# Replacements at the Acylphosphatase Interface of a Three-Helix Minibinder

## The surface covered by the binder

The target was an acylphosphatase from an unclassified member of the Chloroflexota, one of a family of small enzymes that hydrolyse acyl phosphates. The binder, a minibinder of 74 residues, covered a patch with three parts: one face of a helix, the glycine-rich loop leading into it, and a strand end with its adjoining loops. The patch mixed exposed aromatic and aliphatic side chains with two arginines. Structures and outcomes alike were computed; no binding was measured.

Target sequence: MRKDSSQTTKDFVRVHIFVEGRVQGVGFRYFTLQKANLLGITGWVRNTYRGEVEILAEDTRPKLETLIGNLRQGPGGSFVSNLRIEWLDATEEFDRFSVISSN

Starting binder sequence: MPLSPAEKERIDELEDEFAVLGIEILQLAEGEQLERLDRILDRFVGGKNAAEKAATVKETEAHLAEVKRAKAAQ

Co-folded model of the target and the binder:
């Protein structure tokens, strides 16, 4: 008999997100790091030279959707005008969630 | 060249310390204090090894202390 390892199976996916608005210089990267760590999500966040916050994250779909909800709100002092979201296959290459150098 | 396992473990610990400090500053800081936190974050990610990142953690501790003092004076 083939055993299902869990009900969720931990179907990991990847999401690539660009957050637009007044989102740099307001602690957005720390906010994202906090939320990702609380959820156990792996990946990274960075500023872009175009004024966005960019996230690449991997975990189960429900956890990533929770993260997206947090990103739409953002920290106090921010204003999120738009999220561009792309869902991708996970590579499972990350062992933690990190802030990385701006691009 | 990849970091040794020991250095990677140390950097991971420093990232955890930095994250806790940054979250605490985020809860208290306003305006210029948040902009400074963002600049400190840039220096942290730009650090090439554990020693450089540790120096930035100490800078972050100092910034938290300044933010707390400013809050208490209000």
């Amino acid at each position: 008999m083939r055993k299902d390892s869990s009900q969720t199976t931990k179907d990991f996916v990847r999401v690539h997100i660009f957050v637009e608005g007044r989102v740099q210089g307001v602690g957005f990267r720390y906010f994202t790091l906090q939320k990702a760590n609380l959820l156990g999500i792996t990946g990274w966040v960075r500023n872009t030279y175009r004024g966005e916050v960019e996230i690449l994250a991997e975990d189960t779909r429900p956890k990533l959707e929770t993260l997206i909800g947090n990103l739409r709100q953002g920290p106090g002092g921010s204003f999120v005008s738009n999220l561009r979201i792309e869902w991708l296959d996970a590579t499972e290459e990350f062992d933690r969630f990190s802030v990385i150098s701006s691009n | 060249m990849p970091l040794s396992p020991a250095e990677k473990e140390r950097i991971d610990e420093l990232e955890d310390e930095f994250a806790v400090l940054g979250i605490e500053i985020l809860q208290l800081a306003e305006g210029e204090q948040l902009e400074r936190l963002d600049r400190i974050l840039d220096r942290f990610v730009g650090g090439k090894n554990a020693a450089e990142k540790a120096a930035t953690v100490k800078e972050t501790e100092a910034h938290l202390a300044e933010v707390k003092r400013a809050k208490a004076a209000q």

In the starting design, helix 1 of the binder set Asp12, Glu15 and Asp16 against the target's Arg96, while its Phe18, Ile23 and Leu26 lay along the target helix at Tyr30, Phe31 and Gln34. Binder helix 2 placed Leu34 on the target's Val26, Leu37 on Tyr30, and Leu41 among Arg29, Tyr30 and Val99. Asp38 and Asp42 paired with Arg29 of the target, and Val45 met its Val99, Ile100 and Ser101. Each mutant below was compared with the running best at that point, which at first was this starting design.

## I23L and L34F

The I23L, L34F double mutant's grip on the target was predicted to be looser than before, and neither replacement was kept. Leu23, in helix 1, still rested on the target's Gln34, and Phe34, in helix 2, still covered its Val26. The contacts therefore did not explain the loss, and the two replacements could not be separated.

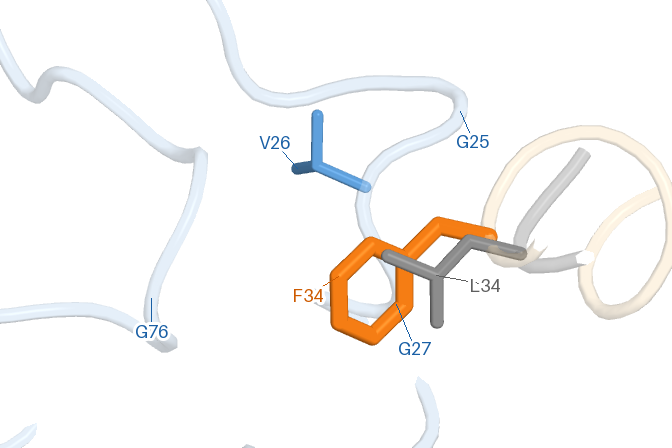
Close-up of L34F, with the old side chain gray, the new one orange, and the target's Gly25, Val26, Gly27 and Gly76 blue. Throughout, dashed lines are the polar contacts of just the one model drawn; the text goes by what most predictions agree on, which may be fewer bonds.

## E15D and L26I

The predicted effect of E15D with L26I on binding was neutral, and the running best stayed as it was. Both residues sat in helix 1. Glu15 had formed a salt bridge with the target's Arg96, which the shorter Asp15 hardly reached. Ile26 kept the contacts of Leu26 with Tyr30 and Phe31 of the target but lost the one with Gly27. The modelled interface seemed able to absorb both small losses.

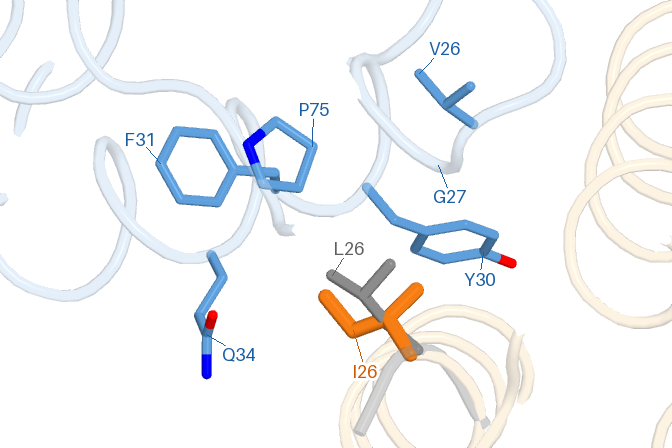
Close-up of L26I against the target's Val26, Gly27, Tyr30, Phe31, Gln34 and Pro75.

## D12R and L26F

Applied together to this binder, D12R and L26F were predicted to be beneficial for binding the target, and both were carried forward. At the start of helix 1, Asp12 had paired with the target's Arg96; Arg12 paired instead with its Asp95, while lying against Arg96 despite the like charge. Phe26 kept the contacts of Leu26 with Gly27, Tyr30 and Phe31 and added the target's Pro75, as might be expected of a larger side chain. Elsewhere, the binder's Ile23 gained contact with the target's Leu33, and the backbone of Val45 gained a hydrogen bond to Ser101. The pair did not show which replacement mattered more.

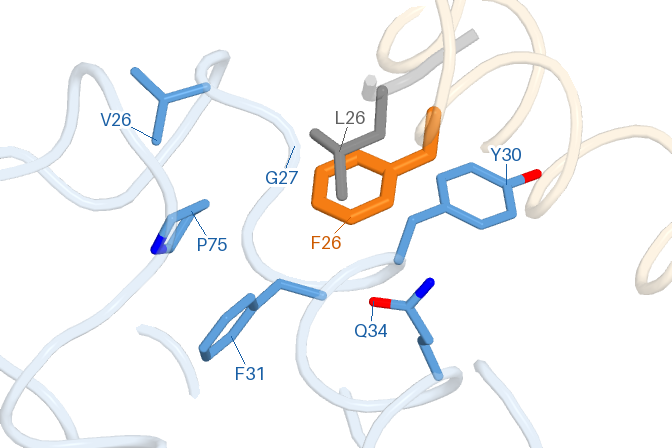
Close-up of L26F against the target's Val26, Gly27, Tyr30, Phe31, Gln34 and Pro75.

## R12M and F18Y

R12M and F18Y, when compared with the running best, produced equivalent predicted binding, and neither was adopted. Met12 gave up the salt bridge with the target's Asp95 and most of the contact with Arg96. Tyr18, further along helix 1, stayed against the target's Tyr30 and added a hydrogen bond to it. The Asp38 side chain also gained a hydrogen bond to the backbone of the target's Gly27. The lost charge pairing and the new polar contacts may have offset each other.

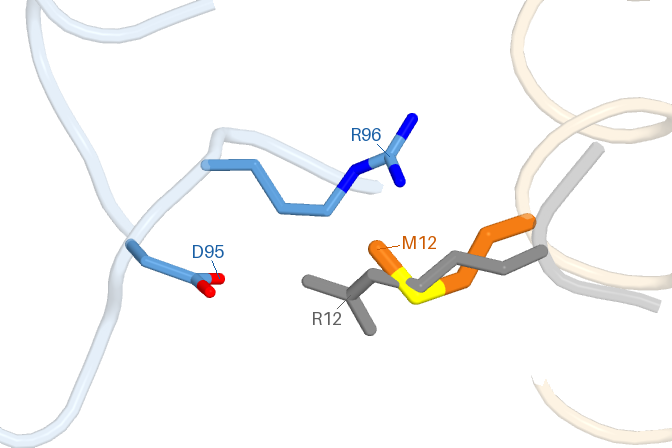
Close-up of R12M beside the target's Asp95 and Arg96.

## R12D and L41Y

For R12D with L41Y, the predicted call was a large reduction in binding, and the running best was retained. Arg12 had paired with the target's Asp95, and Leu41, in helix 2, had filled a place among Arg29, Tyr30 and Val99. The mutant's placement on the target was too uncertain for new contacts to be read. Because the starting design had carried Asp12, the larger, more polar Tyr41 was the likelier cause, though it was not tested alone.

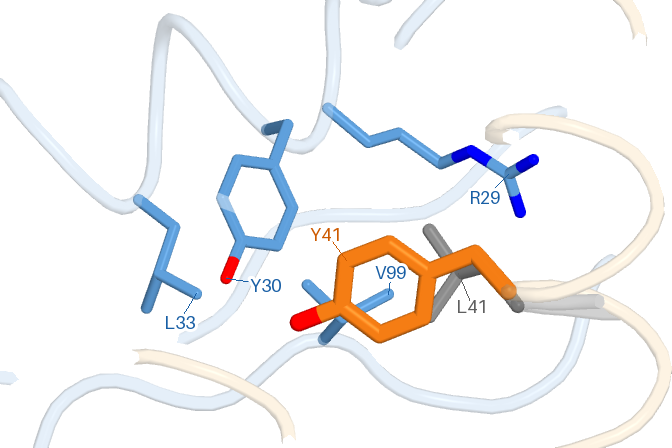
Close-up of L41Y near the target's Arg29, Tyr30, Leu33 and Val99.

## F26G and D42W

The thing to know about F26G with D42W is that the pair was predicted to weaken the interaction with the target severely; it was discarded. Gly26 had no side chain with which to replace the contacts of Phe26 with Gly27, Tyr30, Phe31 and Pro75 of the target. In helix 2, Trp42 exchanged a salt bridge with the target's Arg29 for contact with Ser102. Asp38 also lost its interactions with Gly25 and Arg29 of the target. Losing an aromatic anchor and a charge pair together plausibly accounted for the damage, but the shares remained unknown.

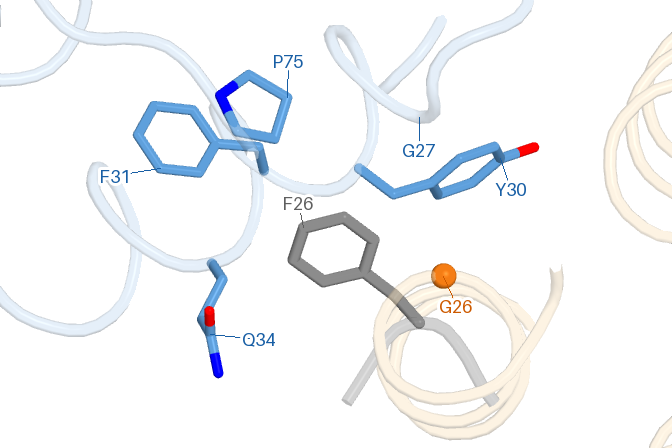
Close-up of F26G, with the target's Gly27, Tyr30, Phe31, Gln34 and Pro75.

## L37I

The L37I mutant's grip on the target was predicted to be tighter than before, and Ile37 entered the running best. Leu37 sat in helix 2 against the target's Tyr30. Ile37, equally greasy, kept that contact, and its backbone gained a hydrogen bond to the same tyrosine, which may have contributed to the improvement.

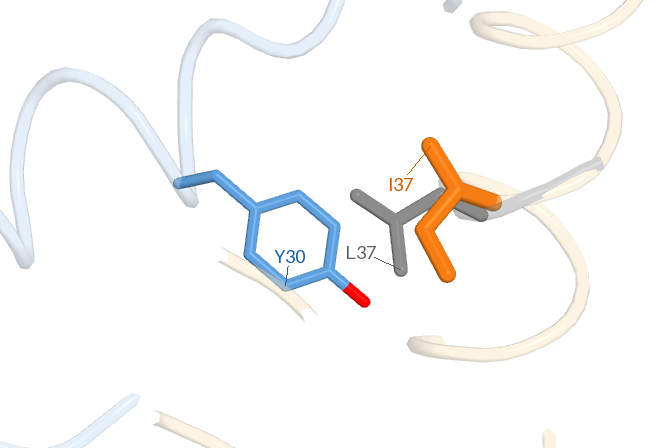
Close-up of L37I at the target's Tyr30.

## E15A

The predicted effect of E15A on binding was neutral, and Glu15 was retained. The replacement removed the salt bridge with the target's Arg96, leaving Ala15 only marginally in contact. Elsewhere, the binder's Leu34 came to rest on the target's Val26, and the side chain of Asp38 gained a hydrogen bond to that residue's backbone. As with Asp15 earlier, losing this particular charge pair carried no evident predicted cost.

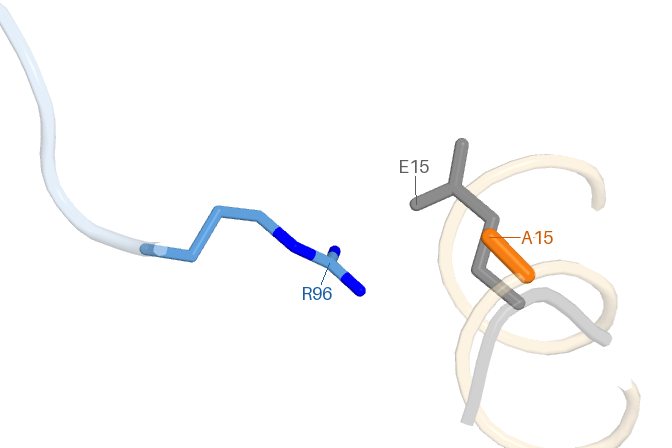
Close-up of E15A near the target's Arg96.

## G22S and F26M

Applied to this binder, G22S and F26M together were predicted to be strongly detrimental to binding the target, and neither was kept. Gly22, in helix 1, had only grazed the target's Tyr30, whereas Ser22 lay against it. Met26 held on to Gly27, Tyr30 and Phe31 of the target but lost Pro75, and the binder's Ile23 lost Leu33. The flexible methionine may have been a poorer substitute for the aromatic ring, but the pair left the blame unassigned.

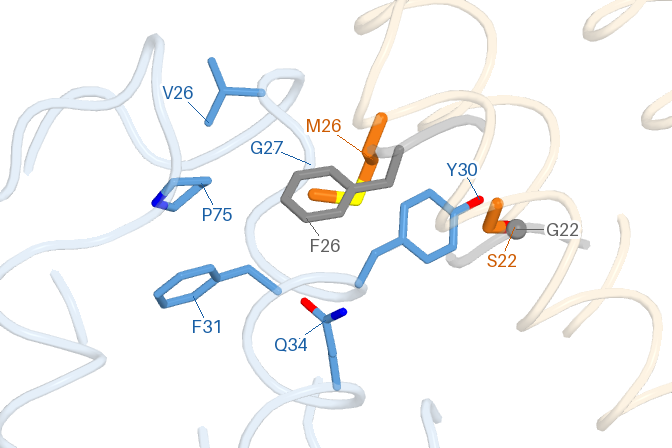
Close-up of F26M and G22S with the target's Val26, Gly27, Tyr30, Phe31, Gln34 and Pro75.

## F26L

F26L, when compared with the running best, produced looser predicted binding, so Phe26 remained. This mutant tested position 26 alone. Leu26 still touched Gly27, Tyr30 and Phe31 of the target, but the contact with Pro75 disappeared, as did those of Ile23 with Leu33 and of the Ile37 backbone with Tyr30. The smaller, non-aromatic side chain probably covered this patch less fully.

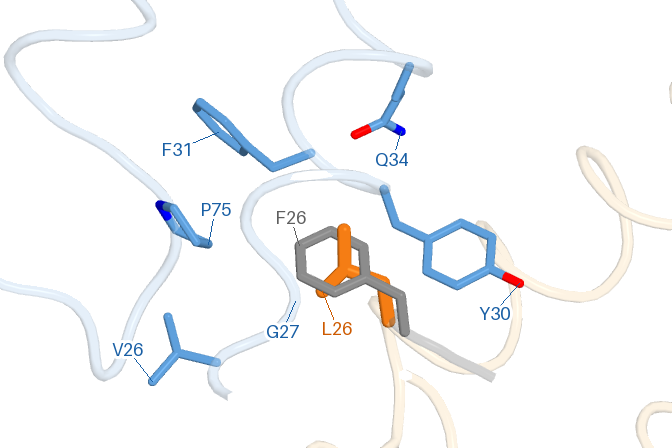
Close-up of F26L with the target's Val26, Gly27, Tyr30, Phe31, Gln34 and Pro75.

## E15Y and F18A

For E15Y with F18A, the predicted call was enhanced binding, and both replacements joined the running best. Their direct contacts gave little reason for it. Tyr15 gave up the salt bridge with the target's Arg96 for a marginal approach to Val99, and Ala18 lost most of the contact that Phe18 had made with Tyr30. The Ile37 backbone also lost its hydrogen bond to Tyr30. In return, Leu34 packed against the target's Val26, and the Asp38 side chain bonded to that residue's backbone. The same two gains had accompanied E15A without any benefit, so the improvement stayed largely unexplained.

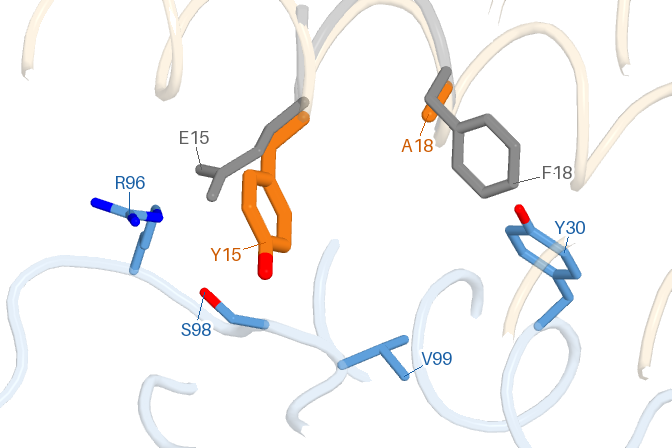
Close-up of E15Y and F18A near the target's Tyr30, Arg96, Ser98 and Val99.

## A19V

The thing to know about A19V is that it was predicted to leave the interaction with the target unchanged overall, and Ala19 was kept. The larger Val19, in helix 1, lay against the target's Leu33. Tyr15 gained contact with Ser98 and a hydrogen bond from its side chain to the backbone of Val99. Against this, Arg12 lost its salt bridge with the target's Asp95, and Ile23 its contact with Gln34. These gains and losses may have balanced.

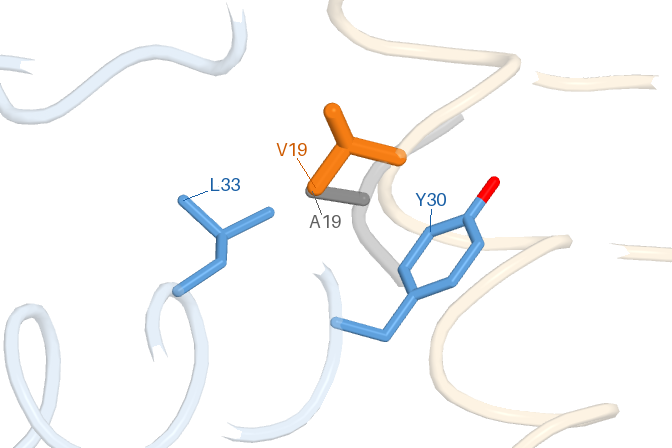
Close-up of A19V at the target's Tyr30 and Leu33.

## A18M and G22K

The A18M, G22K double mutant's grip on the target was predicted to be far looser than before, and the running best stood. Both small residues had lain close to the target's Tyr30 with only slight contact. The mutant could not be placed reliably, so no replacement contacts could be described. Two long side chains may have been too bulky for this close approach, although their effects were not separated.

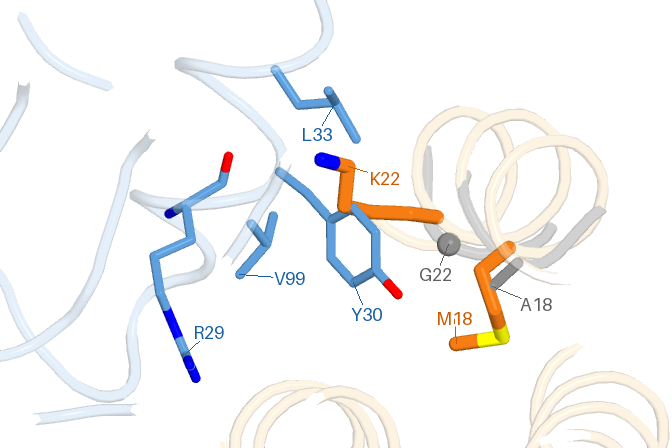
Close-up of G22K and A18M, with the mutant laid onto the earlier design's pose beside the target's Arg29, Tyr30, Leu33 and Val99.

## Q27T and E35Q

The predicted effect of Q27T with E35Q on binding was strongly detrimental, and both were dropped. Gln27, in helix 1, had only skirted the target's Gln34, and Glu35, in helix 2, its Gly25. The mutant's position on the target was again uncertain. Such slight original contacts did not explain so large a loss, nor could either replacement be singled out.

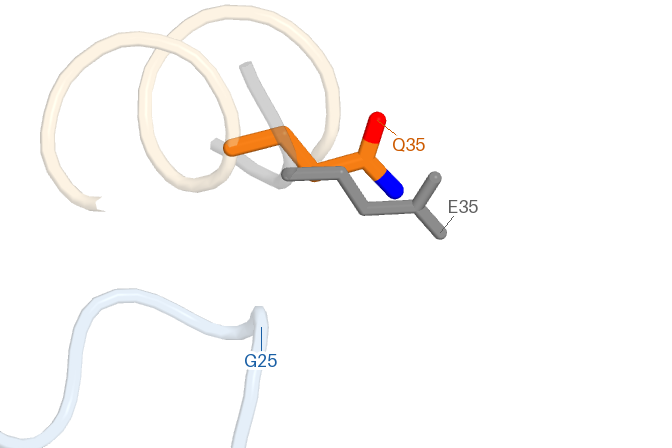
Close-up of E35Q near the target's Gly25.

## I37L and H63Y

Applied to this binder, I37L and H63Y together were predicted to be beneficial for binding the target, and both were carried forward. Leu37 restored the original residue in helix 2 and remained against the target's Tyr30. Position 63, in helix 3, had no steady contact with the target as either histidine or tyrosine. The contacts did not explain the gain. Since the opposite change, L37I, had also helped in an earlier background, no simple preference at position 37 could be drawn.

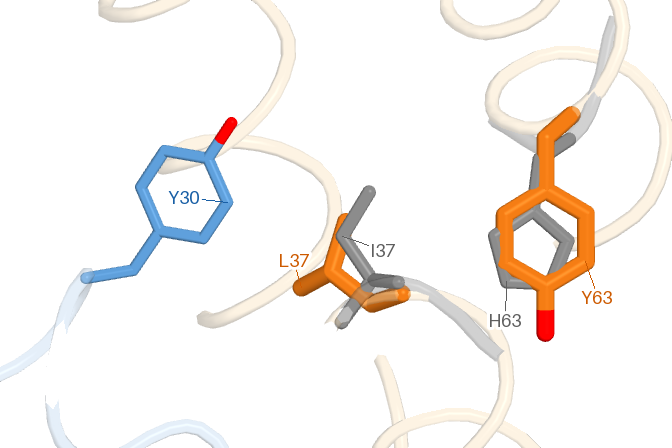
Close-up of I37L and H63Y, with the target's Tyr30.

## G22S

G22S, when compared with the running best, produced far looser predicted binding, and Gly22 was retained. Here the replacement stood alone. Ser22 made more contact with the target's Tyr30 than glycine had, including a hydrogen bond, while the Asp38 side chain lost its hydrogen bond to the backbone of Val26. The added side chain may have crowded a tight approach, a cost that the new contacts did not repay.

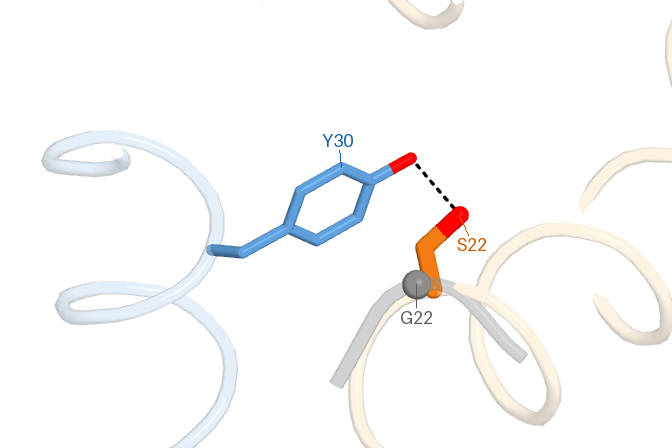
Close-up of G22S at the target's Tyr30.

## The final design

The last running best was the overall best, and it was predicted to bind far better than the starting design. It differed from that design by D12R, E15Y, F18A, L26F and H63Y.

Final binder sequence: MPLSPAEKERIRELYDEAAVLGIEIFQLAEGEQLERLDRILDRFVGGKNAAEKAATVKETEAYLAEVKRAKAAQ

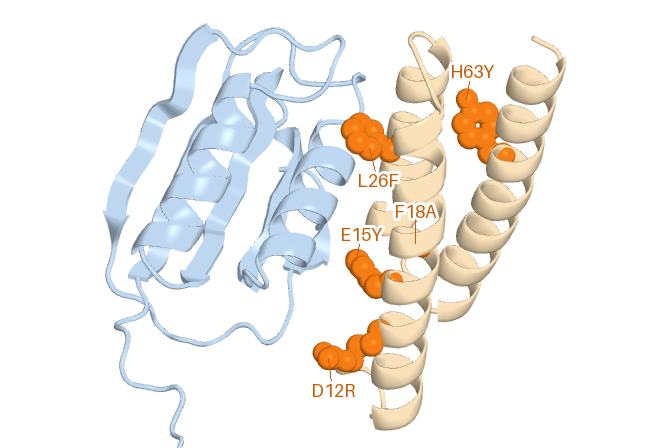
The whole final complex, with the target pale blue, the binder pale orange, and the side chains that differ from the start shown as orange spheres.

## What this target wants from a binder

The predictions favored a large aromatic side chain at binder position 26, where phenylalanine spanned the target's Gly27, Tyr30, Phe31 and Pro75. Leucine alone was worse there, and methionine and glycine each appeared in much weaker pairs. They also favored glycine at position 22, close to the target's Tyr30: serine alone was strongly unfavorable, and lysine failed in company with A18M. Position 18 was more forgiving, having appeared as phenylalanine, tyrosine or alanine in competitive designs.

On helix 2, greasy side chains suited positions 34, 37 and 41. Leucine and isoleucine both served at 37, while phenylalanine at 34 and tyrosine at 41 appeared only in weaker pairs. Val45, never varied, covered the target's Val99, Ile100 and Ser101.

Charge mattered by location. The final model paired the binder's Asp16 with Arg96 and its Asp42 with Arg29, while Asp38 bonded to the backbone of the glycine-rich loop; retaining these acids is sensible, though none was tested alone. Arg12 suited the target's Asp95, but methionine there, alongside F18Y, was predicted equivalent. An acid at position 15 was dispensable. Changes at positions 27 and 35 call for caution, since their joint replacement was strongly unfavorable for reasons the contacts did not reveal.